Q: The target is small ribosomal subunit protein bS20 from Alphaproteobacteria.

Target sequence: MANHSATEKSIRKTATRTQHRRSLMSAVKTSVRQFQESLASGNKEKLEKTHKNMQSQLMKAAKKNLMHKNTVSRKIARLTKKLKSSV

Starting binder: MSVREEILAELREYLGEAAAEEMLQIIIKLVETAENFDEALTQFKKMGGDSPEMRRLFDKYYDRLIDDKLDEDD

Here is the predicted structure of the unmutated complex.
């Protein structure tokens, strides 16, 4: 009975953490999508910008422990290879 | 074969069919909602995933589920 306030605080903290995770996930997804669209468009300036932003977002995901560092490194390498292959 | 199908096949070998499907949904929910991989594992252990075999399975598949989610179209 007396734990109602503590339970509400725990629920709000969990929702806030879930929202932060969703924002991080969305930012990574968007950055990868924008990079891949830039590959298709052929705009070199946009491609360089989107590639740099994608690397930054994936490194942030590793720093925030969304994914383990080695998994992030492999994902960056695969995506970067697409850049070298398409030029 | 999808990562989810791989997880389910392994869970079926360990838990049987009904329990395997239930455990798969728990794992997916934790991957979607936990703040990070340490929090996800902590919650998994509380929900009945505290055997060494279940923890190894979780560690094996966590990153693959996240990577798969990043490739999904919203």
């Amino acid at each position: 009975m007396a734990n109602h306030s503590a339970t509400e605080k725990s629920i709000r903290k969990t929702a806030t953490r879930t929202q932060h995770r969703r924002s991080l996930m969305s930012a990574v997804k968007t950055s990868v999508r924008q990079f891949q669209e830039s590959l298709a468009s052929g705009n070199k300036e946009k491609l360089e910008k989107t590639h740099k932003n994608m690397q930054s977002q994936l490194m942030k995901a590793a720093k925030k422990n969304l994914m383990h560092k080695n998994t992030v490194s492999r994902k960056i390498a695969r995506l970067t290879k697409k850049l070298k292959s398409s030029v | 074969m999808s990562v989810r199908e791989e997880i389910l096949a392994e869970l079926r070998e360990y838990l049987g069919e009904a329990a395997a499907e239930e455990m798969l949904q728990i794992i997916i929910k934790l991957v979607e909602t936990a703040e990070n991989f340490d929090e996800a594992l902590t919650q998994f252990k509380k929900m009945g995933g505290d055997s060494p075999e279940m923890r190894r399975l979780f560690d094996k598949y966590y990153d693959r589920l996240i990577d798969d989610k990043l490739d999904e179209d919203d």

A: All structures and shifts in binding discussed here are computed predictions, not measurements.

Q: What does changing the binder's Lys46 to Ala do?

A: It scores about level with the parent, the best design so far, and is not kept. Neither residue at this helix 3 position makes steady contact with the target.

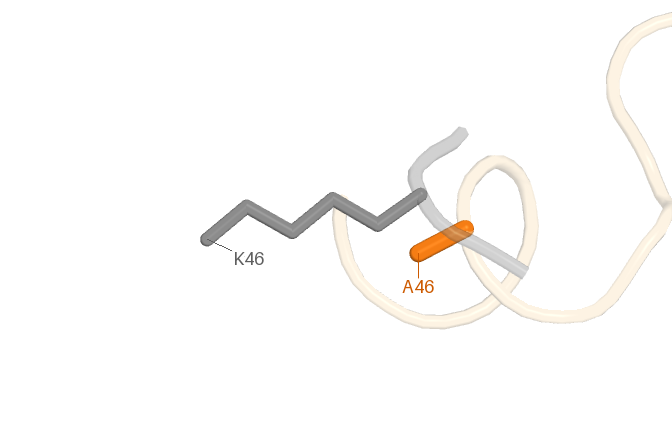
Lys46 to Ala, with the old side chain gray and the new one orange; target residues, blue in other close-ups, are too distant to appear. Only one of the repeated predictions is pictured each time, with dashes for its possible hydrogen bonds; the text follows the consensus of the predictions, so the two can differ.

Q: What about Asn36 to Asp with Lys69 to Ile?

A: The pair scores below the parent. Loop residue 36 still rests against target Asn65, and residue 69, in helix 4, against target Met25, but binder Asp67 loses contact with target Met67. Neither change can be blamed individually.

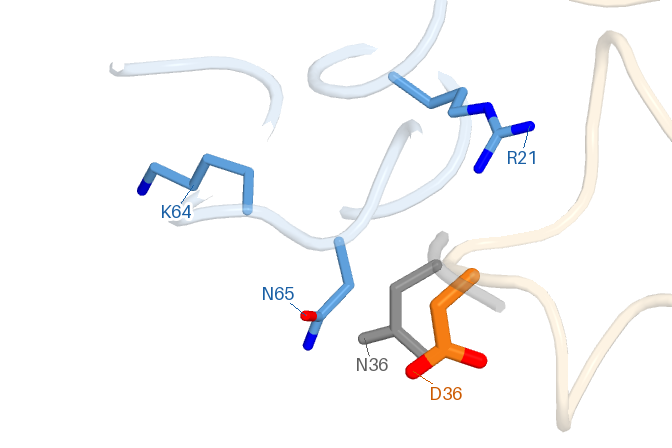
Asn36 to Asp, with target Arg21, Lys64 and Asn65.

Q: And Phe37 to Thr, in helix 3?

A: It comes out behind in the prediction. The phenyl ring lies against target Asn65, Met67 and His68. Threonine keeps the backbone hydrogen bond to Asn65 and adds bonds to that loop's backbone, but gives up the packing, while binder Tyr62 loses its bond to target Leu66. Extra hydrogen bonds apparently cannot replace the ring.

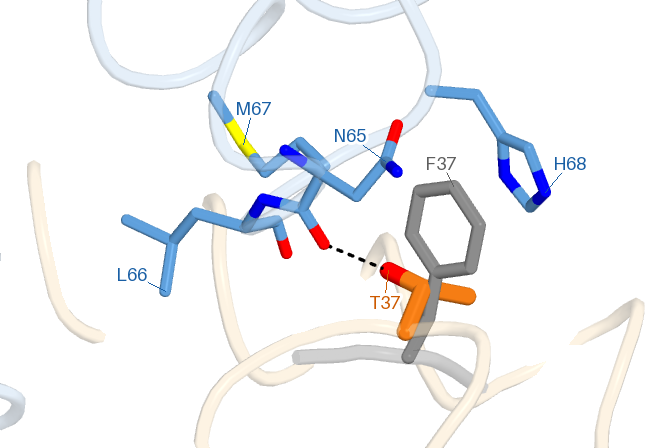
Phe37 to Thr, beside target Asn65 through His68.

Q: How does Asp63 to Glu fare, in helix 4?

A: It scores below the parent. Aspartate hydrogen-bonds to target His68 and Thr71, including the His68 backbone. Glutamate may be too long for that arrangement, though the variant cannot be placed reliably on the target.

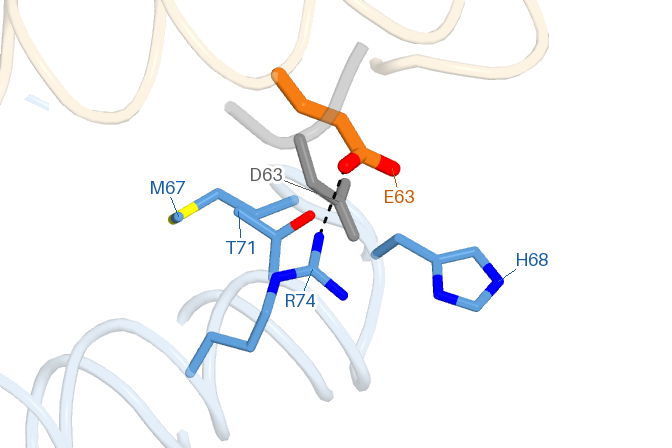
Asp63 to Glu, with target Met67, His68, Thr71 and Arg74.

Q: And Thr33 to Gln, in helix 2?

A: The prediction is essentially unchanged, so the parent stays. Both side chains only graze target Thr18 and Arg21.

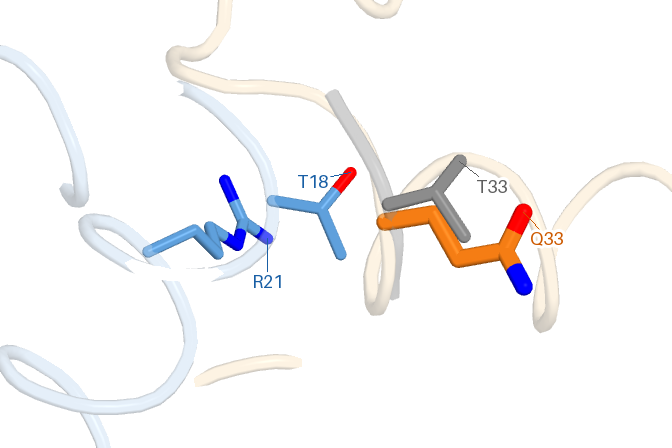
Thr33 to Gln, near target Thr18 and Arg21.

Q: What about Leu70 to Ile, in helix 4?

A: It scores far above the parent and replaces it. Both residues touch target Met25, Val28 and Lys75, but isoleucine trades Met67 for Val32. Branching closer to the backbone may fit this largely hydrophobic patch better.

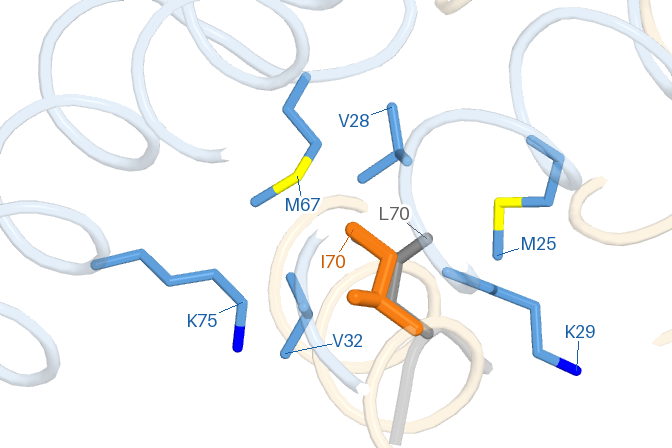
Leu70 to Ile, among target Met25, Val28, Val32, Met67 and Lys75.

Q: And Glu35 to Leu, in the loop before helix 3?

A: This comes out behind in the prediction. Either residue lies against target Arg17, but binder Glu32 loses its backbone hydrogen bond to target Arg21. An acidic side chain plausibly suits these arginines better than a hydrophobic one.

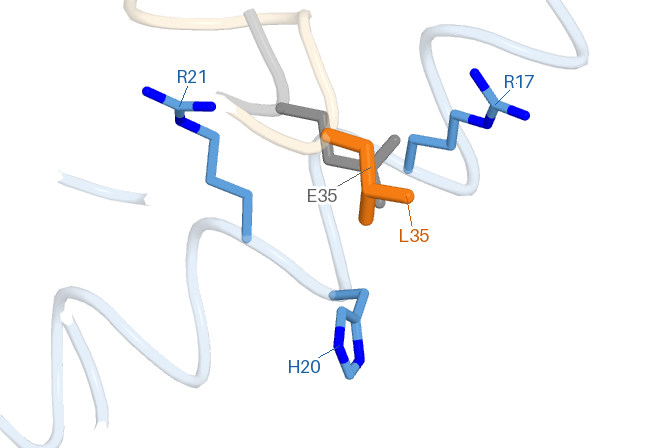
Glu35 to Leu, with target Arg17, His20 and Arg21.

Q: What happens with Asp59 to Thr and Lys69 to Ile, both in helix 4?

A: The variant scores far below the parent. Position 59 has no steady contact either way, while residue 69 leaves target Met25 and only brushes Lys29. Binder Phe37 also loses packing against target Asn65 and Met67. Ile69 appears in both paired variants so far, but never alone, so its role is uncertain.

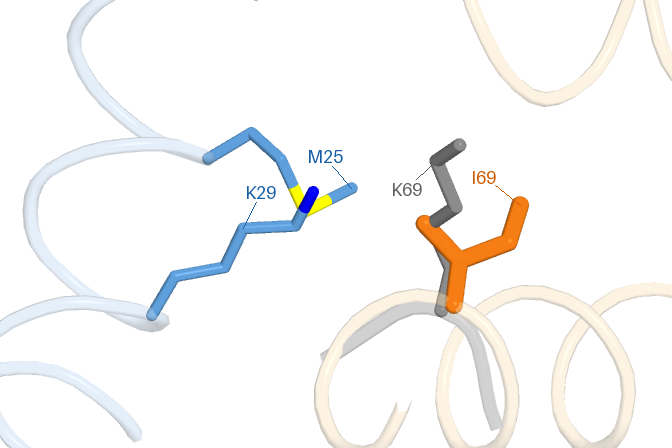
Lys69 to Ile, with target Met25 and Lys29.

Q: How about Phe37 to Trp?

A: It comes out behind in the prediction. Tryptophan retains the contacts with target Asn65, Met67 and His68 and adds a hydrogen bond to the Asn65 backbone. Elsewhere, several contacts form and binder Glu32 loses its bond to target Arg21. These contacts do not clearly explain the drop.

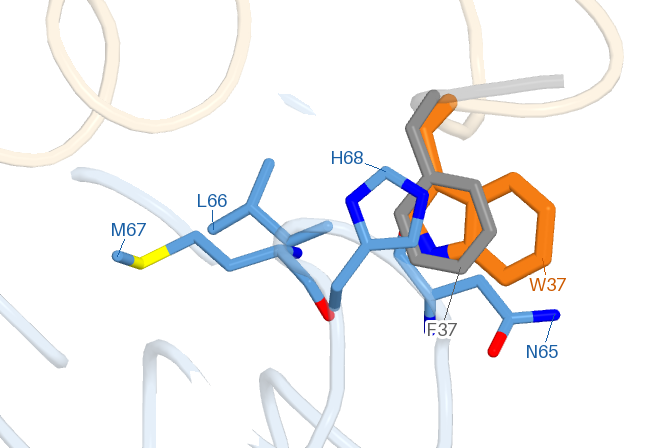
Phe37 to Trp, beside target Asn65 through His68.

Q: And Phe37 to Trp together with Tyr62 to Trp, in helix 4?

A: This pair scores above the parent, and both changes carry forward. Trp37 extends its packing to target Leu66, whose backbone hydrogen-bonds to Trp62 as it does to tyrosine. Binder Ile66 gains target Met25 and binder Ile70 gains Met67, although backbone bonds to target Arg21 disappear. Since Trp37 alone falls behind, Trp62 helps in its presence; whether it would help alone is unknown.

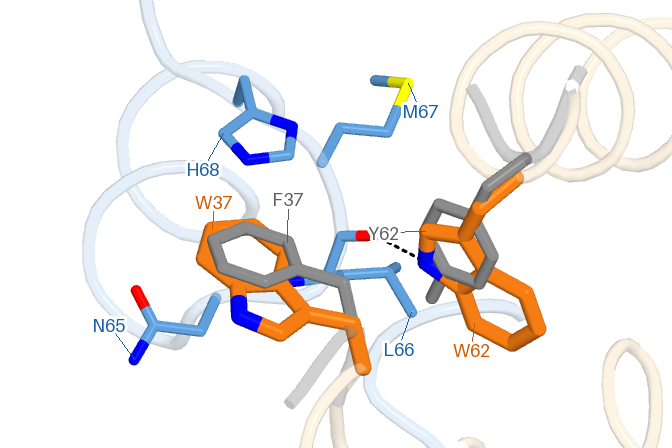
Phe37 to Trp and Tyr62 to Trp, with target Asn65 through His68.

Q: What of Trp37 to His with Asp71 to Gln, in helix 4?

A: They come out far behind in the prediction. Histidine keeps the backbone bond to target Asn65 but none of the packing, and neutral glutamine gives up the salt bridge to target Lys75. Binder Ile70 also loses target Met25 and Met67. Either change, or both, could be responsible.

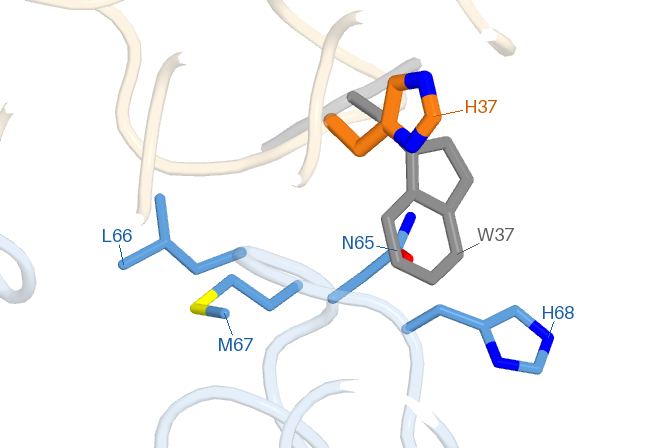
Trp37 to His, beside target Asn65 through His68.

Q: And changing Ile70 to Leu again?

A: That scores far below the parent. Leucine keeps target Met25 and Val28 and picks up Lys29, but loses Val32, Met67 and Lys75. Isoleucine is now favored in two backgrounds, suggesting that shape matters beyond hydrophobicity.

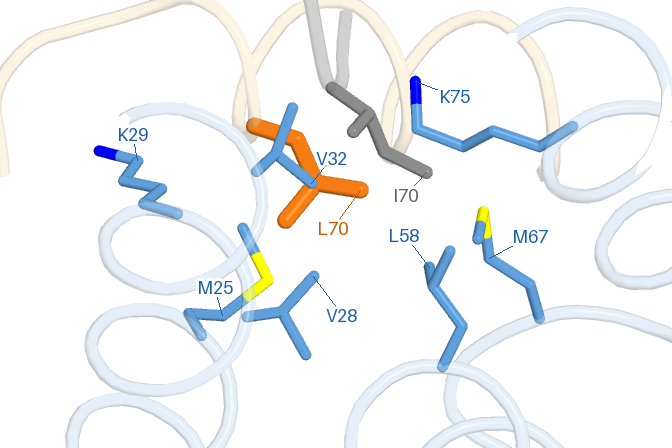
Ile70 to Leu, among target Met25, Val28, Lys29, Val32, Met67 and Lys75.

Q: What does Ala34 to Ser do, in the loop after helix 2?

A: It comes out ahead in the prediction and becomes the parent. Alanine has no steady contact, whereas the backbones of binder Ser34 and Val31 hydrogen-bond to target Arg21. Binder Glu39 gains a salt bridge to target Arg17, and binder Asp59 a hydrogen bond to target His68, though binder Trp37 and Ile70 shed some packing. Because serine bonds through its backbone, it may act by adjusting the loop's shape.

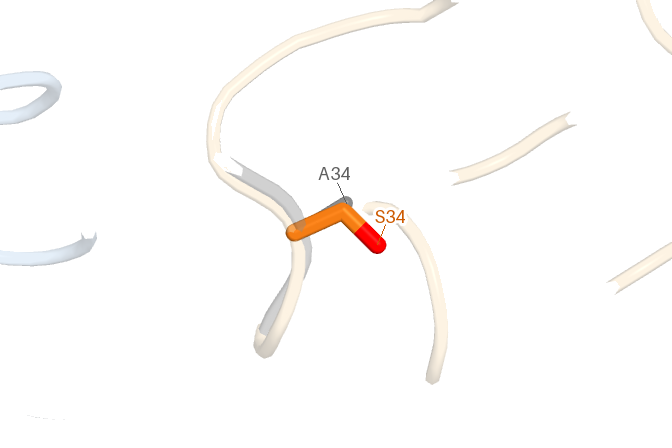
Ala34 to Ser, with the old binder laid onto the new pose and no target residue near enough to draw.

Q: And Ile70 to Asp?

A: It scores far below the parent. Isoleucine sits against target Met25, Val28 and Met67, where burying a charge is probably costly. The variant's placement is too uncertain to assign new contacts.

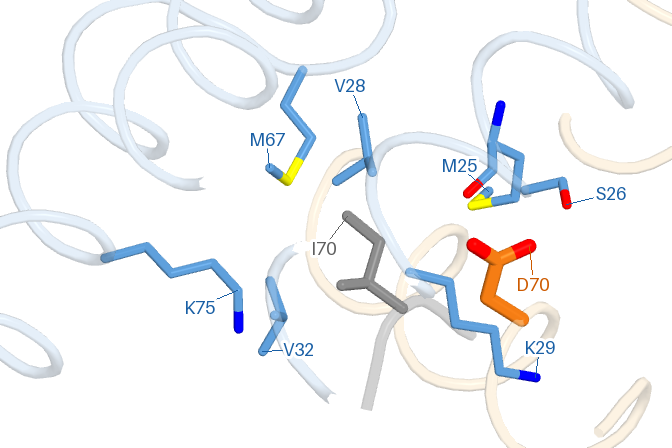
Ile70 to Asp, laid onto the parent's pose, with target Met25, Val28, Val32 and Met67.

Q: How does Trp37 to Tyr fare?

A: The prediction puts it far behind. Tyrosine still touches target Asn65 and His68 but misses Met67. The binder shifts, losing its backbone bonds to target Arg21 and the bond from its Asp59 to target His68. A ring alone seems insufficient; covering Met67 may matter.

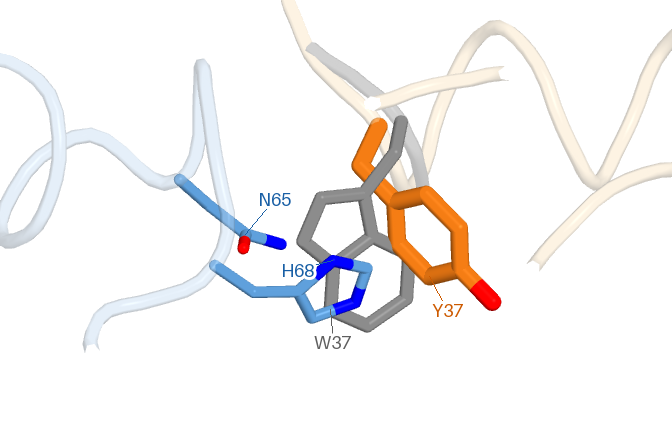
Trp37 to Tyr, with the old binder laid onto the new pose, beside target Asn65 and His68.

Q: And Ile70 to Tyr?

A: It scores far below the parent, with no dependable placement on the target. The bulky ring probably cannot fit where isoleucine meets target Met25, Val28 and Met67.

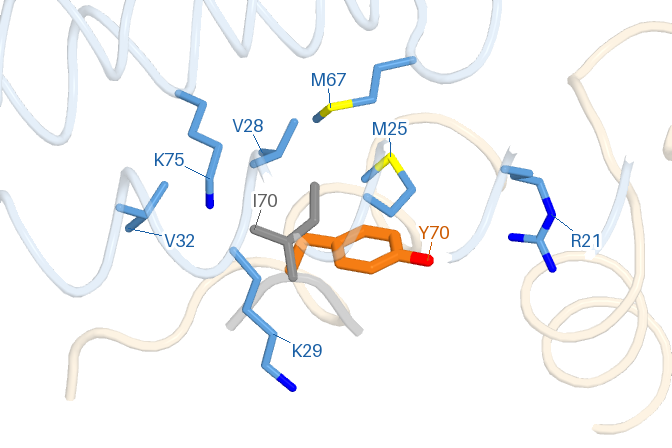
Ile70 to Tyr, among target Arg21, Met25, Val28, Val32 and Met67.

Q: Which design is best overall?

A: The one carrying Ala34 to Ser, Phe37 to Trp, Tyr62 to Trp and Leu70 to Ile. It scores far above the start, and its interface is predicted with confidence.

Final binder: MSVREEILAELREYLGEAAAEEMLQIIIKLVETSENWDEALTQFKKMGGDSPEMRRLFDKYWDRLIDDKIDEDD

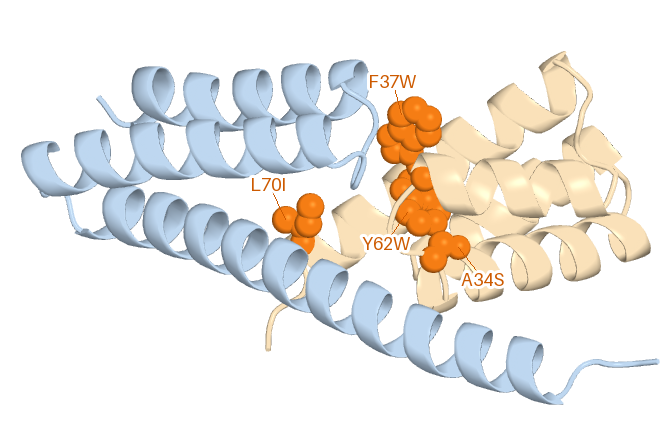
The final complex, with the target pale blue, the binder pale orange and side chains that differ from the start as orange spheres.

Q: What does this target want from a binder?

A: The predictions favor two hydrophobic anchors. At binder position 70, isoleucine suits target Met25, Val28 and Met67 far better than leucine, aspartate or tyrosine. At position 37, they favor phenylalanine or, better, tryptophan paired with Trp62, against the target loop from Asn65 to His68. Threonine and tyrosine fall behind there, as does histidine in combination with Gln71.

Around these anchors, they favor the binder's short Asp63 over glutamate at target His68 and Thr71, Ser34 near target Arg21, and Glu35 over leucine beside target Arg17. The binder's acidic Asp67, Asp71 and Asp74 meet target Lys75 or Lys29, though no variant isolates their value. Above all, the predictions argue against charge or excess bulk at position 70 and against giving up ring packing at position 37.